Side-chain edits in a minibinder against arsenate reductase

The binder covers a helix near the C-terminus of an arsenate reductase from candidate-phylum bacteria, together with part of a nearby strand and loop. This surface mixes nonpolar and charged side chains. All structures and binding outcomes described here are computed, and none has been measured.

Target: MRAILYDKSCDCPASELARRALADARVDFESRSLEAHPVDRDGALRLARGAKRFLVKTGAGFVRRDAVEEPVSDAQALDWLLHEDGLLRVPVLVWGDLLVRGYTDELYARALAEPPAPS

Starting binder (79 residues): SLIIMIAQEILRRVSRRLRKAAEAEAKKAEAEAKKRNPGPSEKEKFRLLVQKAQIEARADAKIRALRRLVRLITRIVRQ

In silico complex, binder last:
Amino acid sequence: MRAILYDKSCDCPASELARRALADARVDFESRSLEAHPVDRDGALRLARGAKRFLVKTGAGFVRRDAVEEPVSDAQALDWLLHEDGLLRVPVLVWGDLLVRGYTDELYARALAEPPAPS
Amino acid sequence: SLIIMIAQEILRRVSRRLRKAAEAEAKKAEAEAKKRNPGPSEKEKFRLLVQKAQIEARADAKIRALRRLVRLITRIVRQ
Repeated sequence: MRAILYDKSCDCPASELARRALADARVDFESRSLEAHPVDRDGALRLARGAKRFLVKTGAGFVRRDAVEEPVSDAQALDWLLHEDGLLRVPVLVWGDLLVRGYTDELYARALAEPPAPS
Repeated sequence: SLIIMIAQEILRRVSRRLRKAAEAEAKKAEAEAKKRNPGPSEKEKFRLLVQKAQIEARADAKIRALRRLVRLITRIVRQ
């Protein structure tokens, strides 16, 4: 399954680090820049509803949420995914049923260690 | 129900033990890697982070399987 990285092409160090980490790990992915393809509130909700596993940056760490075991409400999804300007926070990685918001080395190391989506 | 309460307590205790075991395994792996190479490159540091994440992901999978079993038991008892 090809991954999709929602990012910014410039002035976003987290986007640059995310692209670098995926490339270094040889993950097949497609960038969708927010500049060319803005993702609004409804778009963010669609991404969240398609995910079964979440990895979300929280300051210095991250949280993992199994959305099958503990569903993610729309309010929680917006709190995680939507910036104050009404657009998707970047970077966001969508990889099958896994959604990753933000970048840290630990967060992306965990994303790379997630098993494939179970049948 | 008493059965549900017992199953939930077993889930809680086993989950705690599995997470502690994963933490101990990750710390041991990190310590051994540091002895081998006390000044790792940035790429080796990231590889070690992935190793730690793999240990944690395996523990999470075991806990998820156990939680599904407890949910099944709960459903049967509540029929």

The binder's second helix forms the starting interface. Its Phe46, Leu49, Val50, Ala53 and Gln54 lie along the target helix from Asp105 to Ala113, while its Asp60 pairs with target Arg110 and its Arg68 and Arg71 with target Glu69. Every edit is to the binder, and each design is made from and compared with the incumbent, the best design so far.

1. Consider K43R, L49F, Q54L and R67M, all in the second helix. Together they are predicted to hurt binding greatly. Binder Leu49 rests on target Asp105 and Glu106, and binder Gln54 on Ala113, whereas the other edited residues only graze the target. The variant cannot be placed reliably, and no single edit can be blamed.

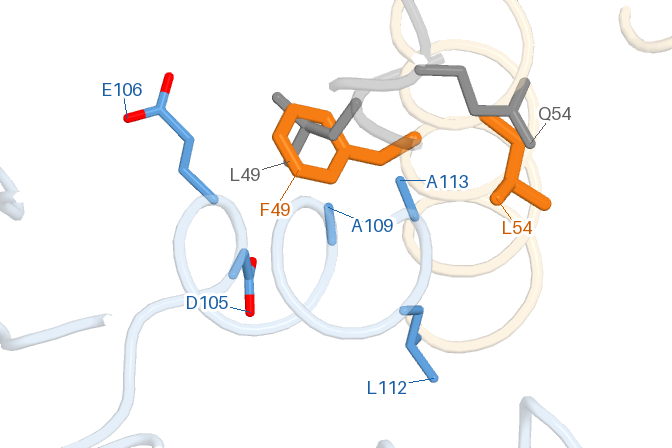
L49F and Q54L near target Asp105, Glu106, Ala109, Leu112 and Ala113, with old side chains in gray, new ones in orange and target residues in blue. Throughout, dashed lines are the polar contacts of just the one model drawn; the text follows the consensus of the predictions, so the two can differ.

2. Were the binder to take on V50L, the predicted result would be essentially no change in binding. Valine touches target Ala109, and the longer leucine also reaches Leu112. Binder Ala57 gains contact with Ala113, but binder Phe46 loses Tyr108, so gains and losses may cancel. The incumbent stays.

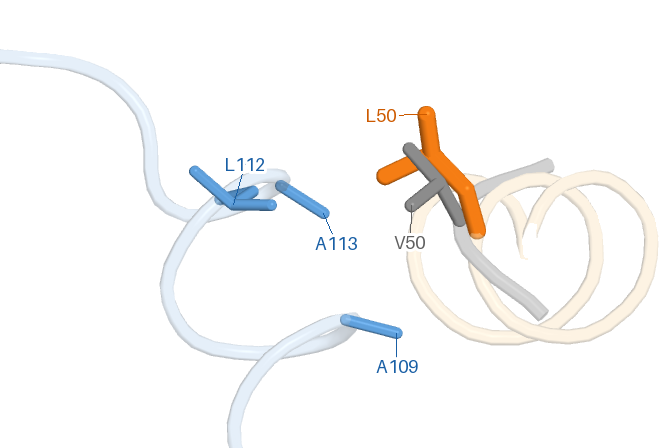
V50L beside target Ala109, Leu112 and Ala113.

3. The combination of K43E, A57K, D60A and R64A is expected to weaken binding severely. It relieves a like-charge approach between binder Arg64 and target Arg64, but removes the salt bridge from binder Asp60 to target Arg110 and puts a lysine near that same arginine. The latter changes plausibly outweigh the relief, although the edits are not separated and no dependable complex emerges.

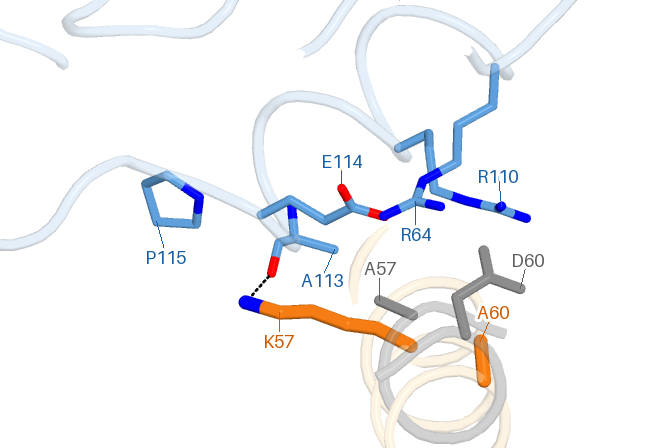
A57K and D60A near target Arg64, Arg110 and Ala113.

4. Of the incumbent and the F46N variant, the better predicted binder is the incumbent, by a wide margin. Binder Phe46 spreads over target Asp105, Tyr108, Ala109 and Leu112. With asparagine there, the binder has no well-defined placement, suggesting that a small polar amide cannot replace the ring's broad nonpolar surface.

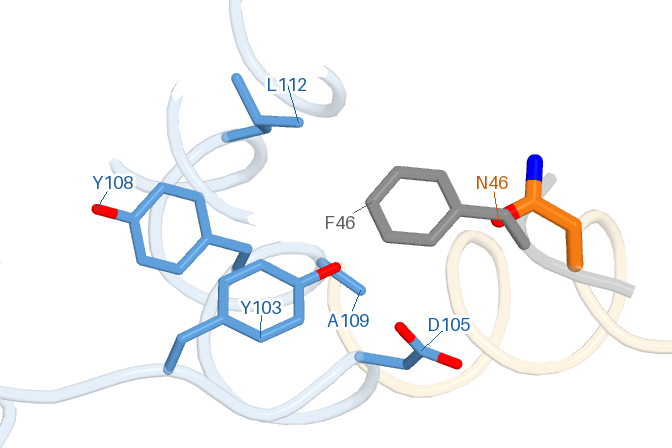
F46N beside target Asp105, Tyr108, Ala109 and Leu112.

5. If the binder is given A53G, Q54N, A57L and R71Y, it is predicted to bind far worse. The edits alter residues touching target Arg110 and Ala113 and remove binder Arg71's salt bridge to Glu69. Glycine also tends to loosen a helix. Any of these could contribute, and the new contacts are too uncertain to interpret.

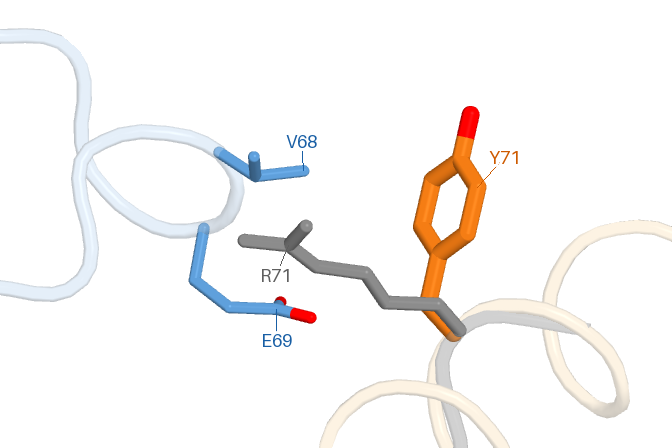
R71Y near target Val68 and Glu69, with the variant laid onto the incumbent's pose.

6. Consider A26V and K27E, in the binder's first helix. They are predicted to hurt binding. Neither position touches the target consistently, before or after, and binder Arg67 even gains a salt bridge to Glu69. The contacts do not explain the loss.

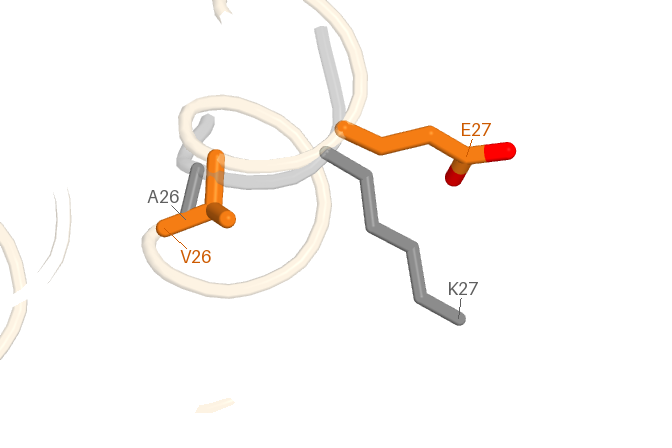
A26V and K27E, with no target residue close enough to draw.

7. Were the binder to take on V50L and R67Y, the predicted result would be improved binding. Binder Leu50 spans target Ala109, Leu112 and Ala113, and Tyr67 lies against Val68 and Glu69, where arginine only brushed Glu69. Binder Arg19 gains a salt bridge to Glu69, though it also nears target Arg64, and binder Arg71 loses its bridge. Since V50L alone was neutral, the gain probably comes from the tyrosine or the pairing. This design becomes the incumbent.

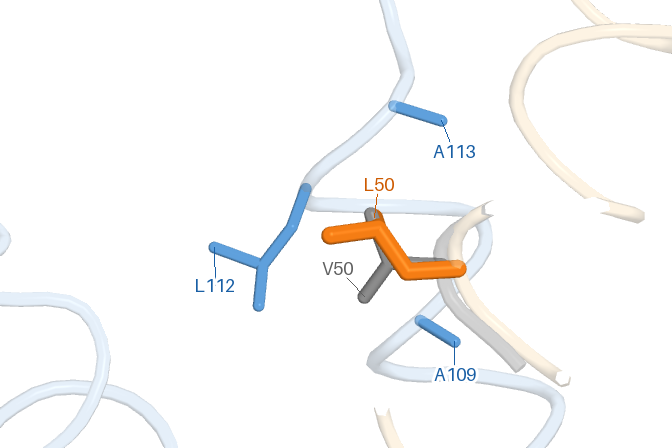
V50L beside target Ala109, Leu112 and Ala113.

8. A53P is expected to weaken binding sharply. Binder Ala53 sits against target Arg110, and the proline variant finds no reliable position on the target. Proline lacks the backbone hydrogen that a helix needs, so it probably distorts the binding helix.

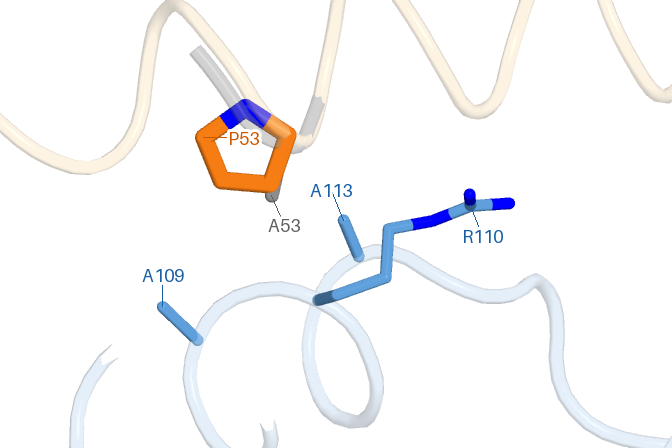
A53P near target Ala109, Arg110 and Ala113.

9. Of the incumbent and the L50Q variant, the incumbent is predicted to bind far better. Leucine covers target Ala109, Leu112 and Ala113, while glutamine scarcely reaches Ala109. Binder Phe46 also loses its hold on Asp105, Ala109 and Leu112. A polar amide on this nonpolar patch appears to unsettle its neighbour as well.

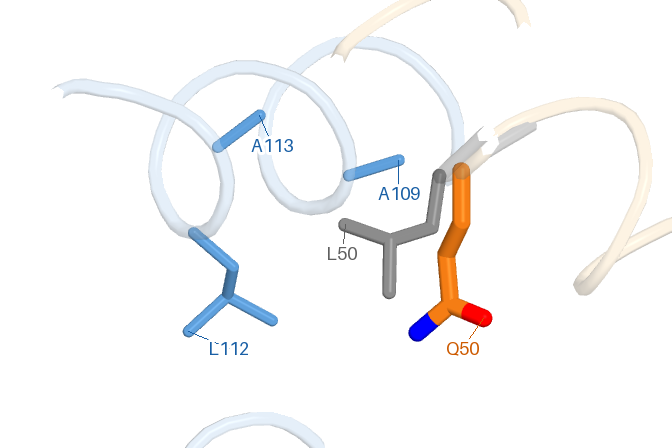
L50Q beside target Ala109, Leu112 and Ala113.

10. If the binder is given L49A, A57I, A61M and R68W, it is expected to bind much worse. The edits trim the side chain lying on target Asp105 and Glu106, and add bulk near Arg110, Ala113, Pro115 and Lys52. Lost packing and crowding are both possible causes, but without a credible complex they cannot be distinguished.

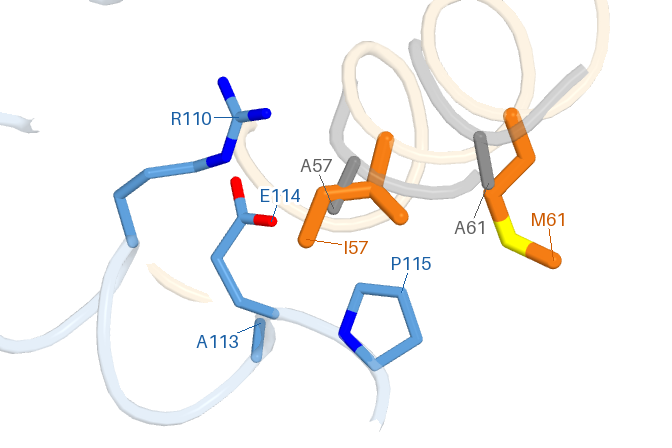
A57I and A61M near target Arg110, Ala113, Glu114 and Pro115.

11. Consider R64F. It is predicted to hurt binding greatly. In the incumbent, binder Arg64 forms salt bridges with target Asp66 and Asp97, despite lying near target Arg53. Phenylalanine instead contacts Asp66 and Glu69. Binder Arg71 regains its bridge to Glu69, but binder Arg19 loses its own and Gln54 leaves Ala113. The large ring may shift the binder while replacing none of the charge pairing.

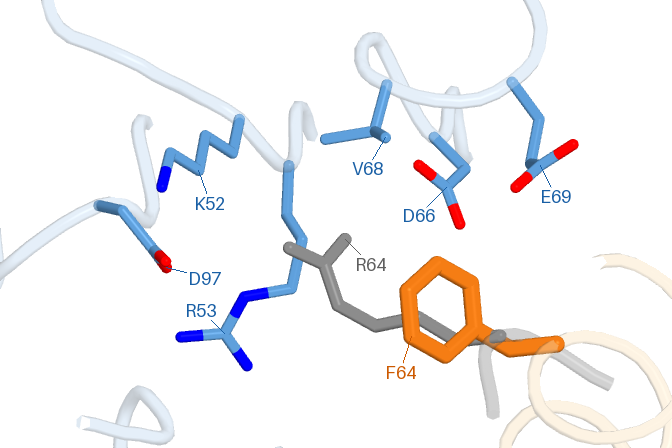
R64F among target Arg53, Asp66, Val68, Glu69 and Asp97.

12. Were the binder to take on E23R, the predicted result would be better binding. This first-helix position makes no persistent target contact with either side chain. Binder Ile63 gains contact with Glu69, while Leu50 loses Ala109 and Ala57 loses Arg110. These shifts do not clearly explain the gain. The edit is carried forward.

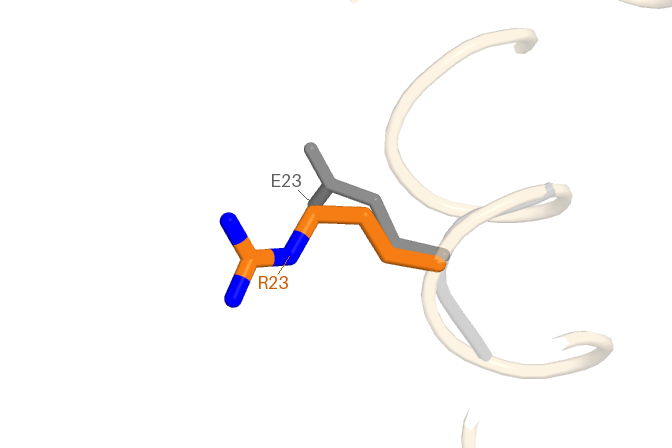
E23R, with no target residue close enough to draw.

13. A53E is expected to weaken binding drastically, and the complex becomes uncertain. Glutamate might seem a natural partner for target Arg110, but binder Ala53 lies directly against the target helix. There is probably too little room for a long, charged side chain.

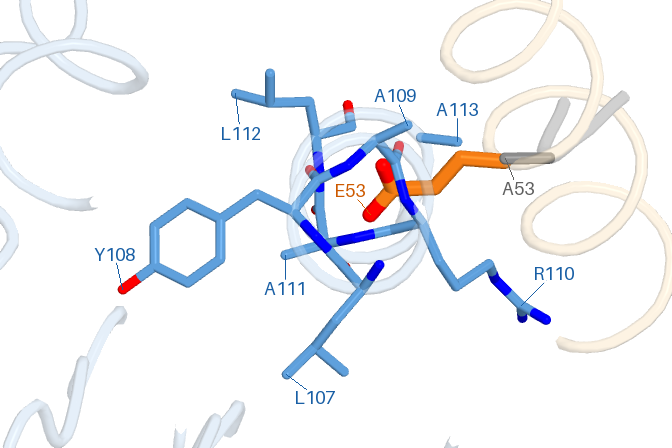
A53E near target Ala109, Arg110 and Ala113, with the variant laid onto the incumbent's pose.

14. Of the incumbent and the variant with F46S and L49K, the much better predicted binder is the incumbent. The original residues together cover target Asp105, Glu106, Ala109 and Leu112. Lysine could in principle pair with the acids, yet no trustworthy arrangement appears. The loss is consistent with F46N, though the share due to L49K is unknown.

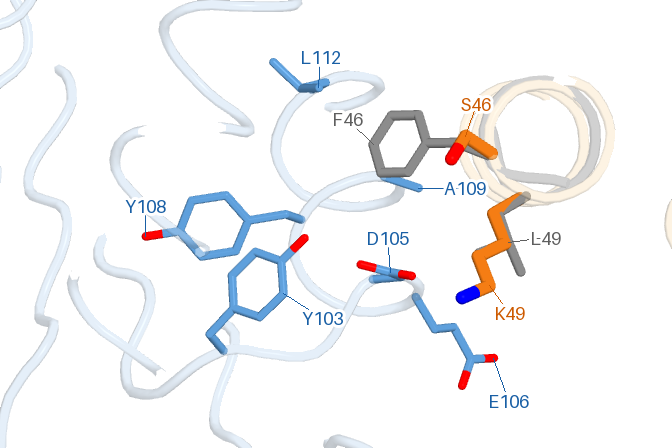
F46S and L49K near target Asp105, Glu106, Ala109 and Leu112, with the variant laid onto the incumbent's pose.

15. If the binder is given R19Q, it is predicted to bind worse. From the first helix, binder Arg19 bridges to target Glu69 while lying close to target Arg64. Glutamine only skims that arginine, and binder Ile63 also leaves Glu69. The salt bridge seems to be worth more than the accompanying repulsion costs.

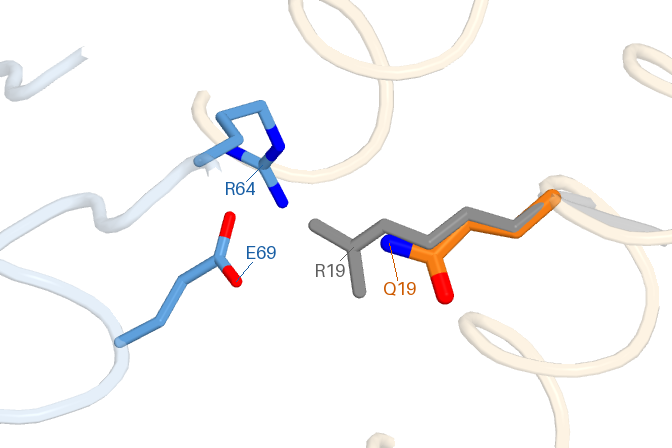
R19Q near target Arg64 and Glu69.

16. Consider A26V, G39H, K45R and R64V. Together they are predicted to help binding. Only position 64 touches the target consistently: valine gives up the arginine's bridges to Asp66 and Asp97, escapes target Arg53, and nestles against Asp66, Val68 and Glu69. Binder Leu50 and Ala53 gain contact with Ala109, while Tyr67 loses Val68. Those bridges thus appear dispensable here, hinting that bulk contributed to the R64F result, although valine's own effect is not isolated. All of these edits are carried forward.

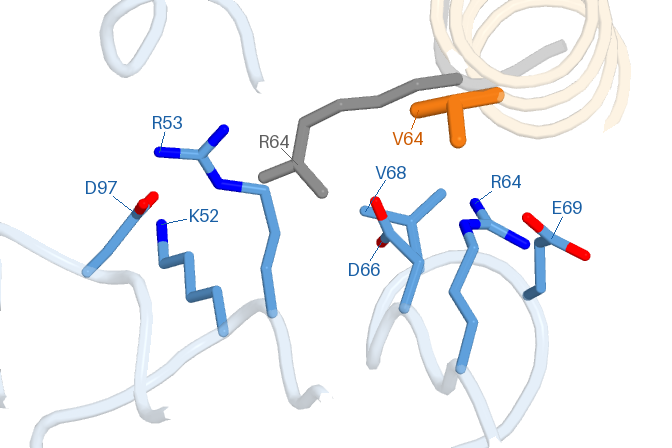
R64V among target Arg53, Asp66, Val68, Glu69 and Asp97.

17. Were the binder to take on E42K, F46Y, L49D and R71N, the predicted result would be a large loss of binding. Aspartate replaces the leucine facing target Asp105 and Glu106, inviting repulsion, and tyrosine adds a hydroxyl to the ring covering Ala109 and Leu112. Asparagine may be too short to keep binder Arg71's hydrogen bond to the backbone of target Val68. The variant's placement is unresolved, and the edits cannot be judged individually.

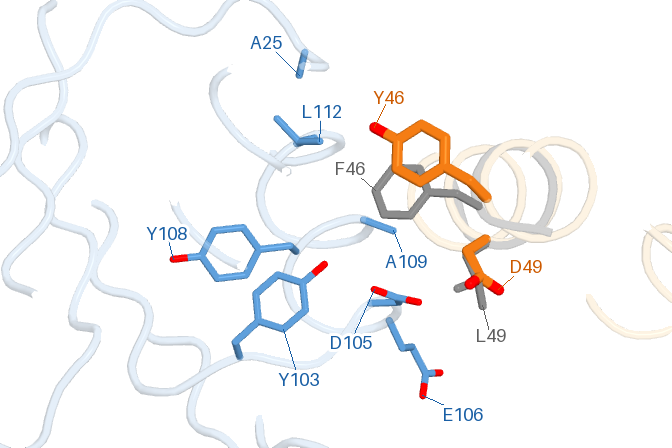
F46Y and L49D near target Asp105, Glu106, Ala109 and Leu112, with the variant laid onto the incumbent's pose.

The best design overall is design 16, which carries E23R, A26V, G39H, K45R, V50L, R64V and R67Y. It is predicted to bind far better than the starting binder, and its interface is modelled with confidence.

Final binder: SLIIMIAQEILRRVSRRLRKAARAEVKKAEAEAKKRNPHPSEKERFRLLLQKAQIEARADAKIVALYRLVRLITRIVRQ

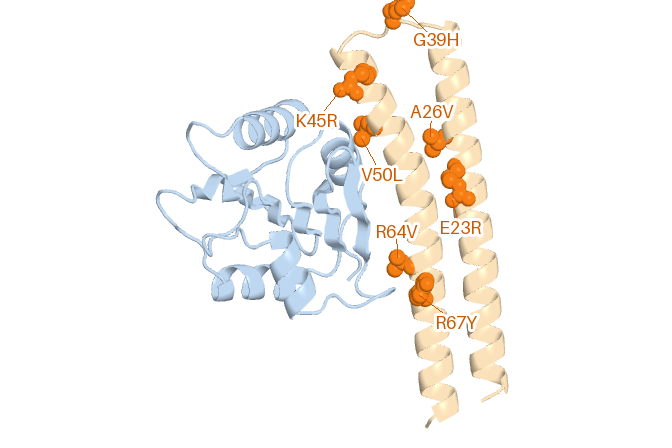
The final complex, with the target in pale blue, the binder in pale orange and side chains that differ from the start as orange spheres.

The predictions favor a binder that lays nonpolar side chains along the target helix: phenylalanine at 46 and leucine or valine at 50 over target Ala109 and Leu112, with a small alanine at 53 against Arg110. Binder Leu49, Ala57 and Asp60 also belong to this face, the last pairing with target Arg64 and Arg110, but they are edited only in groups. Binder Lys52, never edited, pairs with target Glu106.

Around target Asp66, Val68 and Glu69, the predictions favor binder Arg19 for its salt bridge. The best design adds a compact Val64, an aromatic Tyr67, and Arg68 and Arg71 against Val68, with less certain individual contributions. Arginine is also favored over glutamate at binder position 23, for reasons the contacts leave open. The models argue against polar replacements such as asparagine at 46 or glutamine at 50, against proline or glutamate at 53, and against phenylalanine at 64.